# Fitting a minibinder to a Conexibacter anti-sigma factor antagonist

An arginine, long and positively charged, stands among leucines on one helix of the target, an anti-sigma factor antagonist from Conexibacter. Nearby valine, isoleucine and threonine side chains extend the site, which faces a helical minibinder of 69 residues.

Target sequence: MTIEHDIGNAHDGPFGLHAAKLGGTYRMRLRGEFDLAAVETVEDALARAFDGDTQLLEIDLGQLTFLDSSGLRTILEARDRAASSGVRLRLVRGIEPVQRVFAITGLEASLPFADEPCG

Starting binder sequence: SRRERVEELAEHIEENPEVYFQFFLEARNDRLANIFLAYRRDGADDDEVREEYLDLLEEHYGEIERALQ

The predicted pose of the binder on its target:
């Protein structure tokens, strides 16, 4: 059984995060609007992911409704930290408006998007 | 003119969006990064978005030019 730590509540807020670790996989599921207000919450979860024995970090964007430059910078920093820490990174694709942010910046091809969630 | 140079920079950025956008993020210029996203999304058809983008490029012109040379 995986110990799960919810940092945010998705019901009434603009942003929520559900994190879980199973073996060497740390999965972060993001919900709602990923902008400046959400950055500290996501950074705290990332710090826990990198402070442990994580082998695969999965960030699931499937329930995001909005992503701006602050959210995108946080994701790019996670990529850089994963690479320097020897942690594999996987991103689960978001809905079309979220994916368009990656496409219009030219970053979609350079990020490790997967076709389906890590099972 | 100064404005013409800024418009030329904007065209160059459109040809290399990933490089310049990453620079905006690394410099932590969130206003410029977010207005760039809006500009790319709307295709420069929104005069207010275009003017704000060009104004911010002009404001940071020397910084951008130095950082990328």
């Amino acid at each position: 059984m995986t110990i799960e730590h919810d940092i945010g509540n998705a019901h009434d807020g603009p942003f929520g995060l559900h994190a879980a670790k199973l073996g060497g996989t740390y999965r972060m599921r993001l919900r709602g609007e990923f902008d400046l207000a959400a950055v500290e919450t996501v950074e705290d979860a990332l710090a826990r992911a990198f402070d442990g024995d994580t082998q695969l970090l999965e960030i699931d964007l499937g329930q995001l409704t909005f992503l701006d430059s602050s959210g995108l910078r946080t994701i790019l920093e996670a990529r850089d930290r994963a690479a320097s820490s020897g942690v594999r990174l996987r991103l689960v694709r978001g809905i079309e408006p979220v994916q368009r942010v990656f496409a219009i910046t030219g970053l979609e091809a350079s990020l490790p998007f997967a076709d389906e969630p890590c099972g | 003119s100064r404005r013409e140079r800024v418009e030329e920079l904007a065209e160059h950025i459109e040809e290399n969006p990933e490089v310049y956008f990453q620079f905006f993020l690394e410099a932590r210029n969130d206003r410029l990064a977010n207005i760039f996203l809006a500009y790319r999304r709307d295709g420069a058809d929104d005069d207010e978005v275009r003017e704000e983008y060009l104004d911010l490029l002009e404001e940071h012109y020397g910084e951008i030019e130095r950082a990328l040379q």

All structures and effects on binding here are a prediction model's plausible guesses, and none has been measured. Each variant is made from and compared with the current lead, initially the starting design. Residues named here belong to the target if numbered 66 or above, and otherwise to the binder.

## The binder's helices and the surface around target Arg73

What does D30L do, given that binder Asp30, on helix 3, only grazes target Ser69, Ser70 and Arg73? The variant ranks lower and is dropped. It has no reliable placement on the target, so its contacts are unknown, but removing a negative charge near Arg73 is a plausible cost.

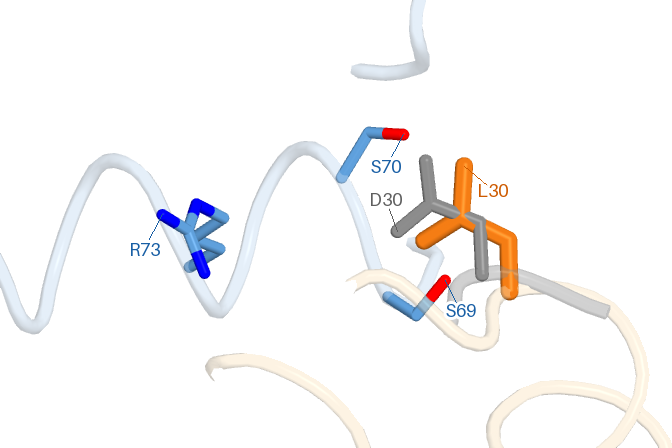
D30L beside target Ser69, Ser70 and Arg73, with the old side chain gray, the new one orange and target residues blue. Each close-up shows one of several predicted models, with close polar atoms joined by dashes; the discussion ignores those that don't recur across predictions.

On binder helix 2, Glu18 hydrogen-bonds to target Ser110 and the Thr105 backbone, Phe21 rests on Ser69, Leu72, Thr105 and Leu107, and Leu25 meets Ser69 and Arg73. How does E18Q/F21L/L25D fare? It comes out behind in the prediction, without a dependable pose, and the starting design stays. Shrinking one hydrophobic side chain and charging another may spoil the packing, though the mutations cannot be judged separately.

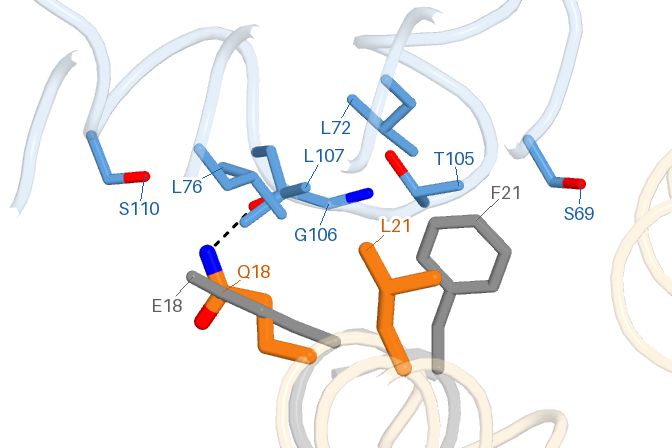
E18Q and F21L near target Leu72, Thr105, Leu107 and Ser110.

Does V49I matter, when Val49 on binder helix 4 has no lasting contact with the target? Predicted affinity is essentially unchanged, and the mutation is not kept. Ile49 also stays clear of the target, which probably explains why its extra carbon matters so little.

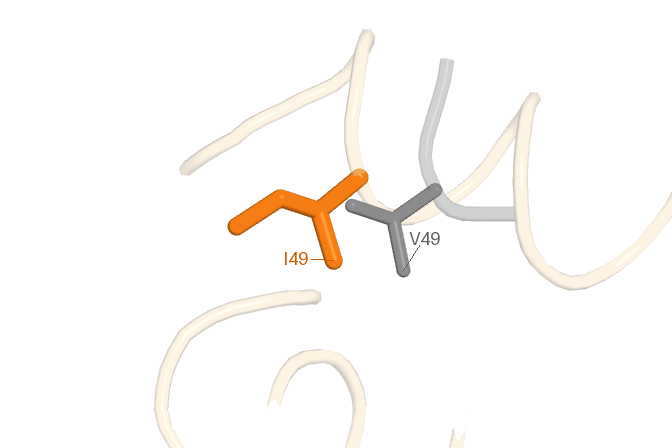
V49I, with no target residue close enough to draw.

Binder Arg28 sits in a loop near the like-charged target Arg73, Leu37 lies against Asp68, Ser69, Val101 and Ile104, and Glu18 bonds to Thr105 and Ser110. What follows from E18Q/R28G/L37I? The modelled interface improves, making this the current lead. Gln18 preserves the glutamate's contacts, Gly28 makes no steady ones, and Ile37 trades Ile104 for Thr105. Relief of charge repulsion is a reasonable explanation, but the other mutations may contribute.

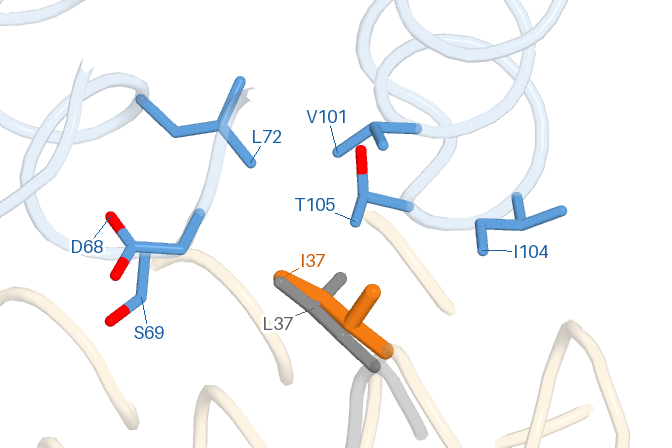
L37I among target Asp68, Ser69, Val101, Ile104 and Thr105.

## The aromatic rings beside target Thr105

Binder Phe36, on helix 3, leans on target Thr105. What happens when F36Y adds a hydroxyl to its ring? Predicted affinity increases sharply, and the variant becomes the current lead. Tyr36 hydrogen-bonds to the Ile104 backbone and lies against Ile104 and Thr105. Elsewhere, binder Pro17 gains contact with Thr105 and Gly106, Arg40 gains a backbone hydrogen bond with Arg100, and Ile37 leaves Ser69. The hydroxyl probably anchors the ring by satisfying an exposed backbone group.

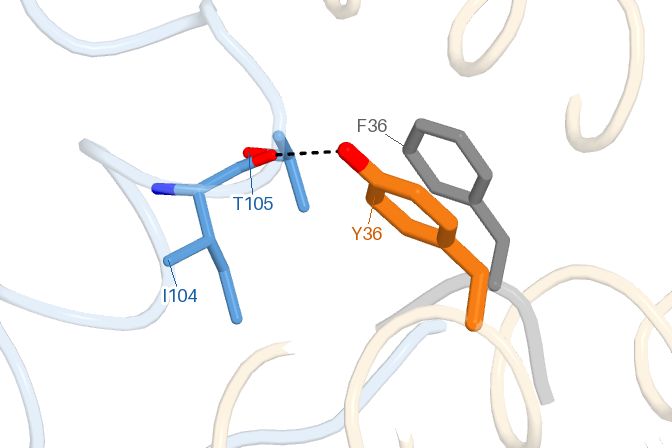
F36Y beside target Ile104 and Thr105.

And what does the same addition do in F21Y, where binder Phe21 touches target Leu72, Thr105 and Leu107? It is predicted to destabilize the complex greatly, so Phe21 stays. Tyr21 reaches Leu76 but leaves Thr105, while binder Gln18 and Tyr36 lose their hydrogen bonds to the target backbone. A polar hydroxyl probably sits poorly among leucines and shifts the binder.

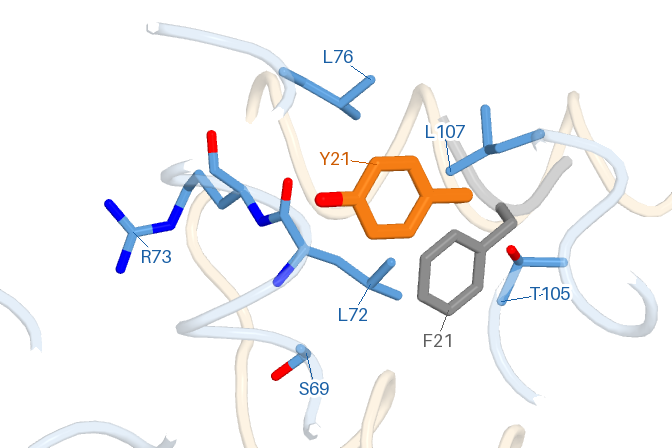
F21Y with target Leu72, Leu76, Thr105 and Leu107.

## The charged rim and the leucine patch

Neither Gln22 on binder helix 2 nor Glu51 on helix 4 touches the target consistently in the current lead. Where does Q22E/E51D rank? It ranks higher, and both mutations are carried forward. Glu22 forms a salt bridge with target Arg79 and rests on Leu107, and binder Leu25 gains contact with Leu72. Asp51 remains off the interface, so the new charge pair is the likelier cause, although it is not tested alone.

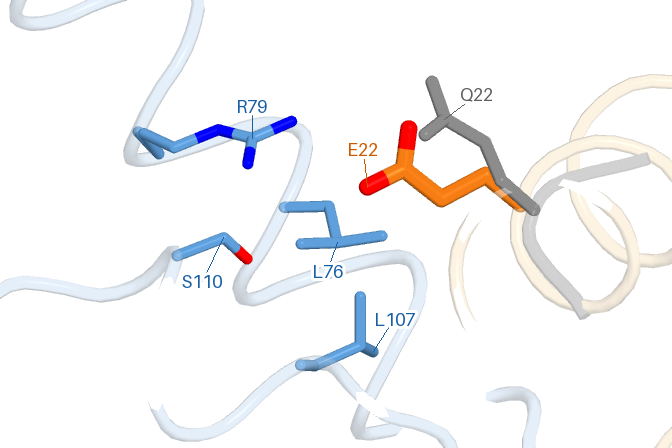
Q22E near target Leu76, Arg79 and Leu107.

Along binder helix 3, Asp30 now forms a salt bridge with target Arg73, Ile37 meets Val101 and Thr105, and Arg41 brushes Arg100, Val101 and Ile104. What is the effect of D30I/I37M/R41F? The modelled interface deteriorates badly, and the variant is discarded. Met37 spreads onto Asp68, Ser69 and Ile104, and Phe41 settles against the residues that arginine brushed. However, Ile30 cannot form the salt bridge, binder Leu25 loses a backbone hydrogen bond with Arg73, and Tyr36 slips off Thr105. The added hydrophobic contact apparently fails to repay these losses.

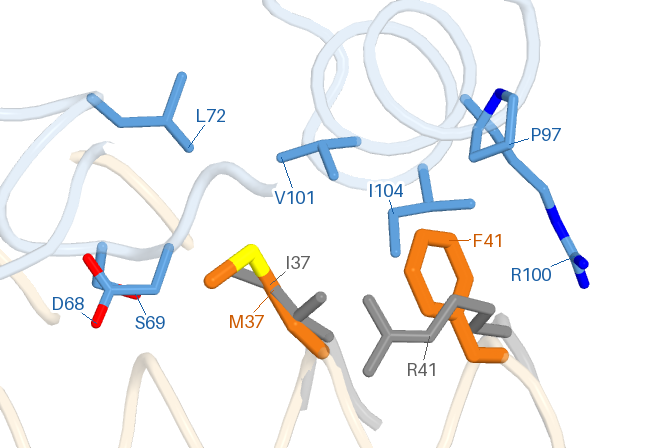
I37M and R41F facing target Asp68, Arg100, Val101 and Ile104.

Binder Glu22 pairs with target Arg79, Leu25 lies across Ser69, Leu72 and Arg73, and Ala33 just reaches Ser69. How does E22P/L25M/A33Q compare? It falls far behind in the prediction and is set aside. No trustworthy pose emerges, so contacts cannot explain the result. Proline removes the negative charge and may distort helix 2, since it lacks the backbone hydrogen that helical bonding uses.

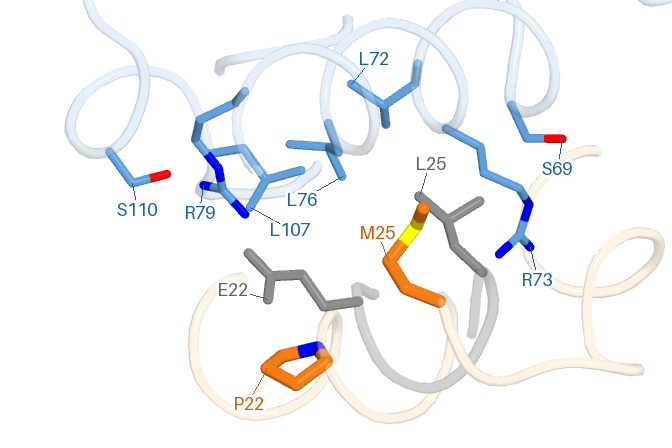
L25M and E22P near target Leu72, Arg73, Arg79 and Leu107.

What comes of F21N/L25M/N34E, given that binder Phe21 and Leu25 both touch target Leu72, while Asn34 hydrogen-bonds to the backbone and side chain of Ser69? Predicted affinity decreases steeply, leaving the current lead in place. Asn21 bonds to the Gly106 backbone but gives up Leu72 and Thr105, Met25 keeps Leu72 and Arg73, and Glu34 merely skims Ser69. Binder Gln18 and Glu22 also lose contacts. Reduced nonpolar packing and the missing Ser69 bonds could both be responsible.

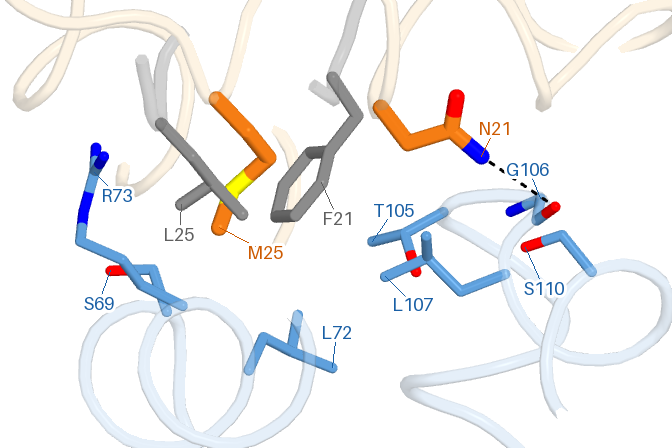
L25M and F21N with target Leu72, Arg73, Gly106 and Leu107.

Binder Pro17 nestles against target Thr105 and Gly106, Asp30 pairs with Arg73, and Asn34 bonds to Ser69. What does P17E/D30L/N34Q bring? The variant ranks far lower and is not kept. Its position on the target is uncertain, so one can only infer that losing the salt bridge, the compact proline or asparagine's particular reach does harm.

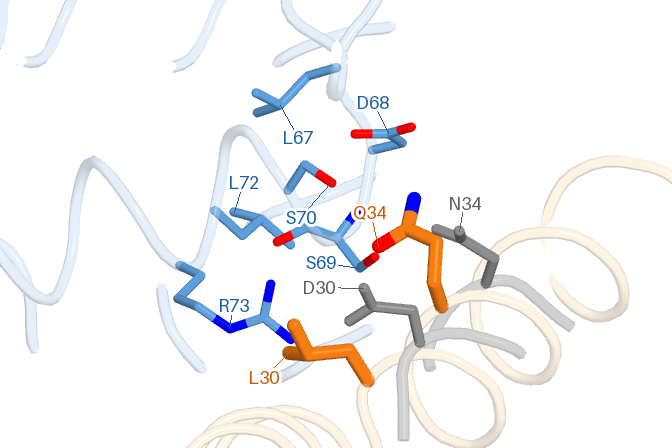
D30L and N34Q, laid onto the earlier design's pose, near target Asp68, Ser69 and Arg73.

## The Ile104 backbone and Arg73 side chain of the target

Binder Tyr36 bonds to the target's Ile104 backbone and touches Thr105. With Glu22 now present, how does Y36F fare? It is predicted to destabilize the complex severely, and tyrosine is retained. Phe36 makes only glancing contact with Ile104 and Thr105, and binder Pro17 loses Thr105. This mutation isolates the hydroxyl, supporting the idea that its hydrogen bond seats this part of the binder.

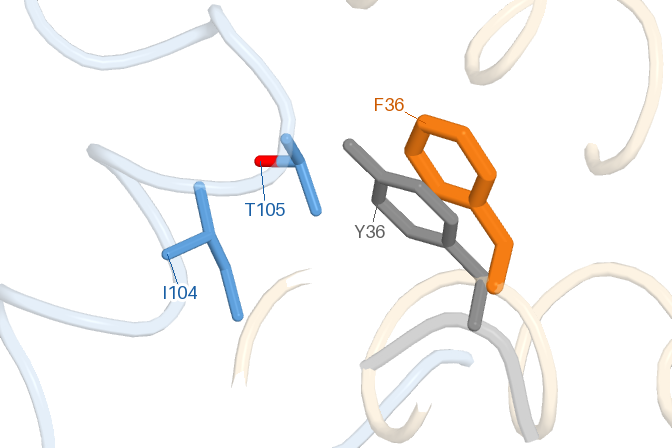
Y36F next to target Ile104 and Thr105.

What about D30L/Y36F/G62E, which alters the binder's partners for target Arg73 and Ile104 along with Gly62, a helix 4 residue off the interface? It trails far behind in the prediction and is dropped. Leu30 and Phe36 hardly engage the target, Glu62 stays clear of it, and binder Leu25 loses Leu72 and its bond with Arg73. Glutamate generally suits a helix better than glycine, but any such benefit seems overwhelmed.

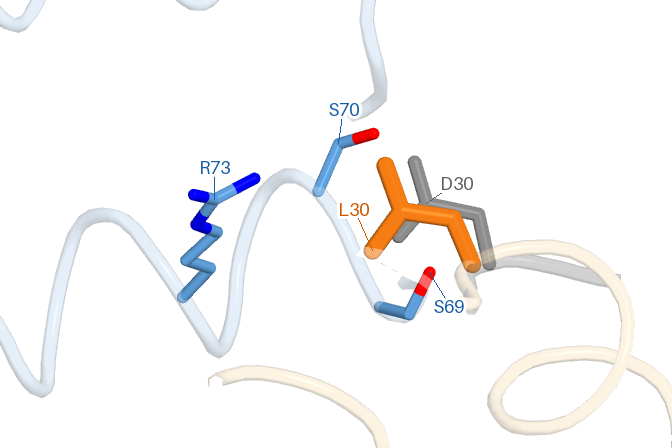
D30L close to target Ser69, Ser70 and Arg73.

How does D30L/Y36F rank, replacing those same partners of target Arg73 and Ile104 while leaving binder Gly62 alone? It ranks much lower, so the current lead stands. Leu30 does lie against Arg73, but the salt bridge and the hydrogen bonds from binder positions 25 and 36 are gone. The drop therefore does not require G62E. Because Y36F alone is already costly, the share due to D30L is unclear.

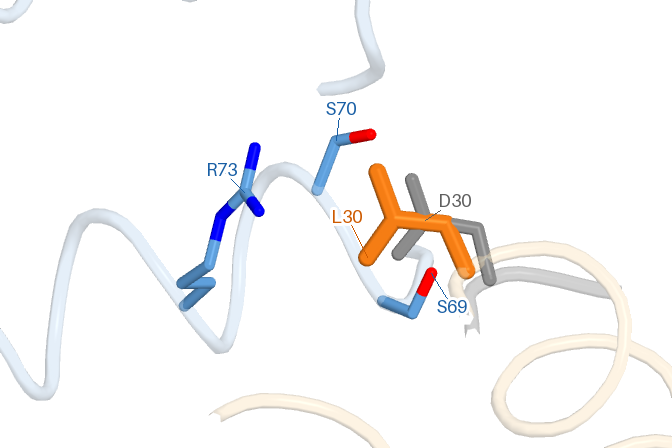
D30L with target Arg73 and the neighboring Ser69 and Ser70.

## The edge around target Gly106

Binder Gln18 bonds to target Thr105 and Ser110 and touches Gly106 and Leu107. Ala27 has no steady partner, and Arg41 brushes Arg100, Val101 and Ile104. What does Q18R/A27Q/R41Q do? It is predicted to stabilize the complex and becomes the current lead. Arg18 keeps only the Thr105 backbone bond and Gly106, Gln27 stays off the target, and Gln41 touches it lightly. Binder Pro17 and Tyr36 gain packing against Ile104, and Ile37 against Asp68, while Leu25 leaves Leu72. Removing a positive charge near Arg100 may let this edge settle closer, but no single mutation can be credited.

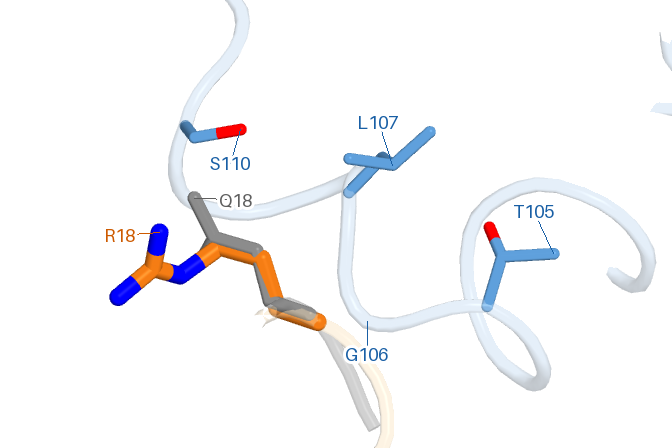
Q18R beside target Thr105, Gly106, Leu107 and Ser110.

Binder Tyr36 now rests on target Ile104 and Thr105 besides bonding to the Ile104 backbone. What does Y36F do in this setting? Predicted affinity decreases greatly, and Tyr36 stays. Phe36 holds only Thr105, while binder Pro17 loses Ile104, Ile37 loses Thr105, and Leu25 loses its bond with Arg73. The surrounding packing appears to depend on the hydroxyl.

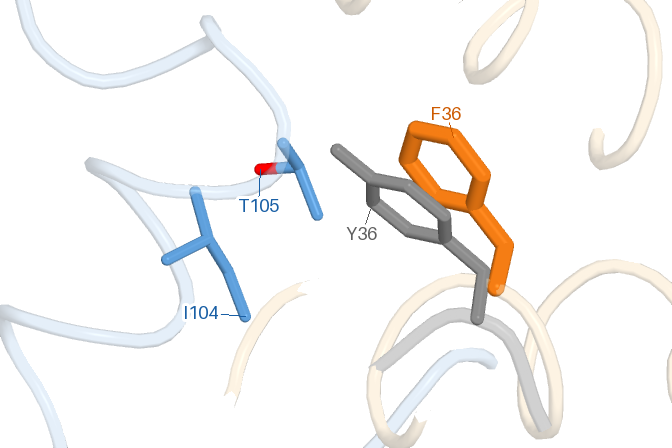
Y36F facing target Ile104 and Thr105.

Glu14, on binder helix 1, makes no regular target contact, while Arg18 meets Gly106 and the Thr105 backbone. Where does E14S/R18Q land? It comes out about level in the prediction and is not adopted. Ser14 remains off the interface. Gln18 regains Leu107 and the Ser110 hydrogen bond but lacks the Thr105 backbone bond, which suggests a roughly even trade.

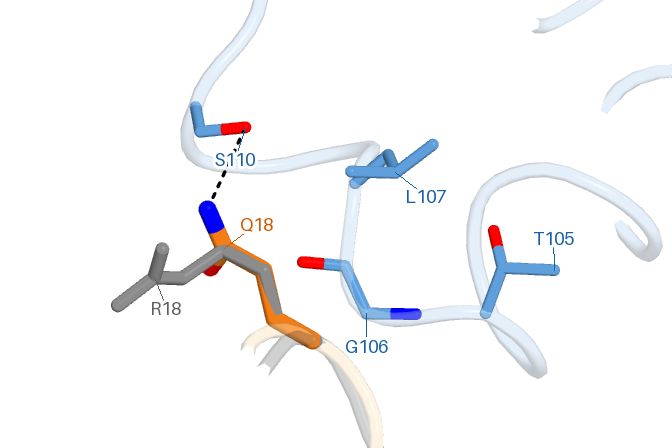
R18Q near target Thr105, Gly106, Leu107 and Ser110.

Binder Arg18 meets target Thr105 and Gly106, Leu25 touches Ser69 and Arg73 with a backbone hydrogen bond to the latter, and Gln41 skims the surface around Val101. What results from R18M/L25I/Q41R? The modelled interface deteriorates sharply, and the variant is rejected. Met18 preserves the arginine's contacts and Arg41 remains marginal, but Ile25 lacks the Arg73 bond, and binder Pro17 and Tyr36 no longer press against Ile104. Isoleucine's branching near the backbone, or the restored charge at position 41, may disturb the fit.

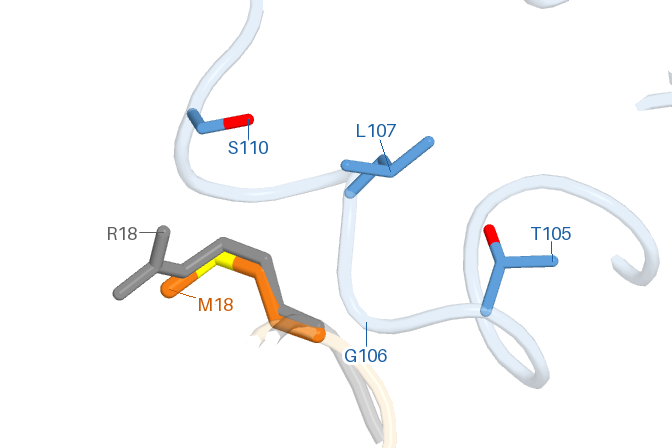
R18M alongside target Thr105, Gly106 and Leu107.

## The whole interface

The best design overall is the Q18R/A27Q/R41Q variant, which differs from the start by E18R/Q22E/A27Q/R28G/F36Y/L37I/R41Q/E51D. It ranks far higher than the starting design, and its interface is predicted with confidence.

Final binder sequence: SRRERVEELAEHIEENPRVYFEFFLEQGNDRLANIYIAYRQDGADDDEVRDEYLDLLEEHYGEIERALQ

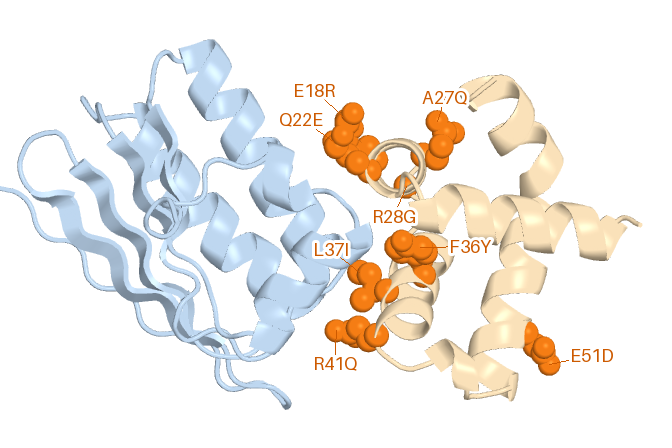
The final complex, with the target pale blue, the binder pale orange and side chains that differ from the start as orange spheres.

The predictions most clearly favor tyrosine at binder position 36, with its ring against target Ile104 and Thr105 and a hydrogen bond to the Ile104 backbone. Binder Arg40 bonds to that backbone too, while Pro17 and Ile37 supply compact nonpolar packing nearby. Position 21 favors phenylalanine, whose hydrophobic ring lies against target Leu72 and Leu107.

Around target Ser69 and Arg73, the favored binder has leucine at 25, a negatively charged aspartate at 30 and a hydrogen-bonding asparagine at 34, though positions 25 and 34 change only in combined variants. Glutamate at 22 appears helpful, but the final model shows it resting on Leu107 without the Arg79 salt bridge. Position 18 appears to accept either glutamine or arginine.

The predictions argue against removing the hydroxyl at 36, adding one at 21, or making position 30 hydrophobic. More tentatively, they disfavor proline in the middle of helix 2 and positive charges beside the target's arginines. They favor hydrophobic packing that leaves the polar anchors intact.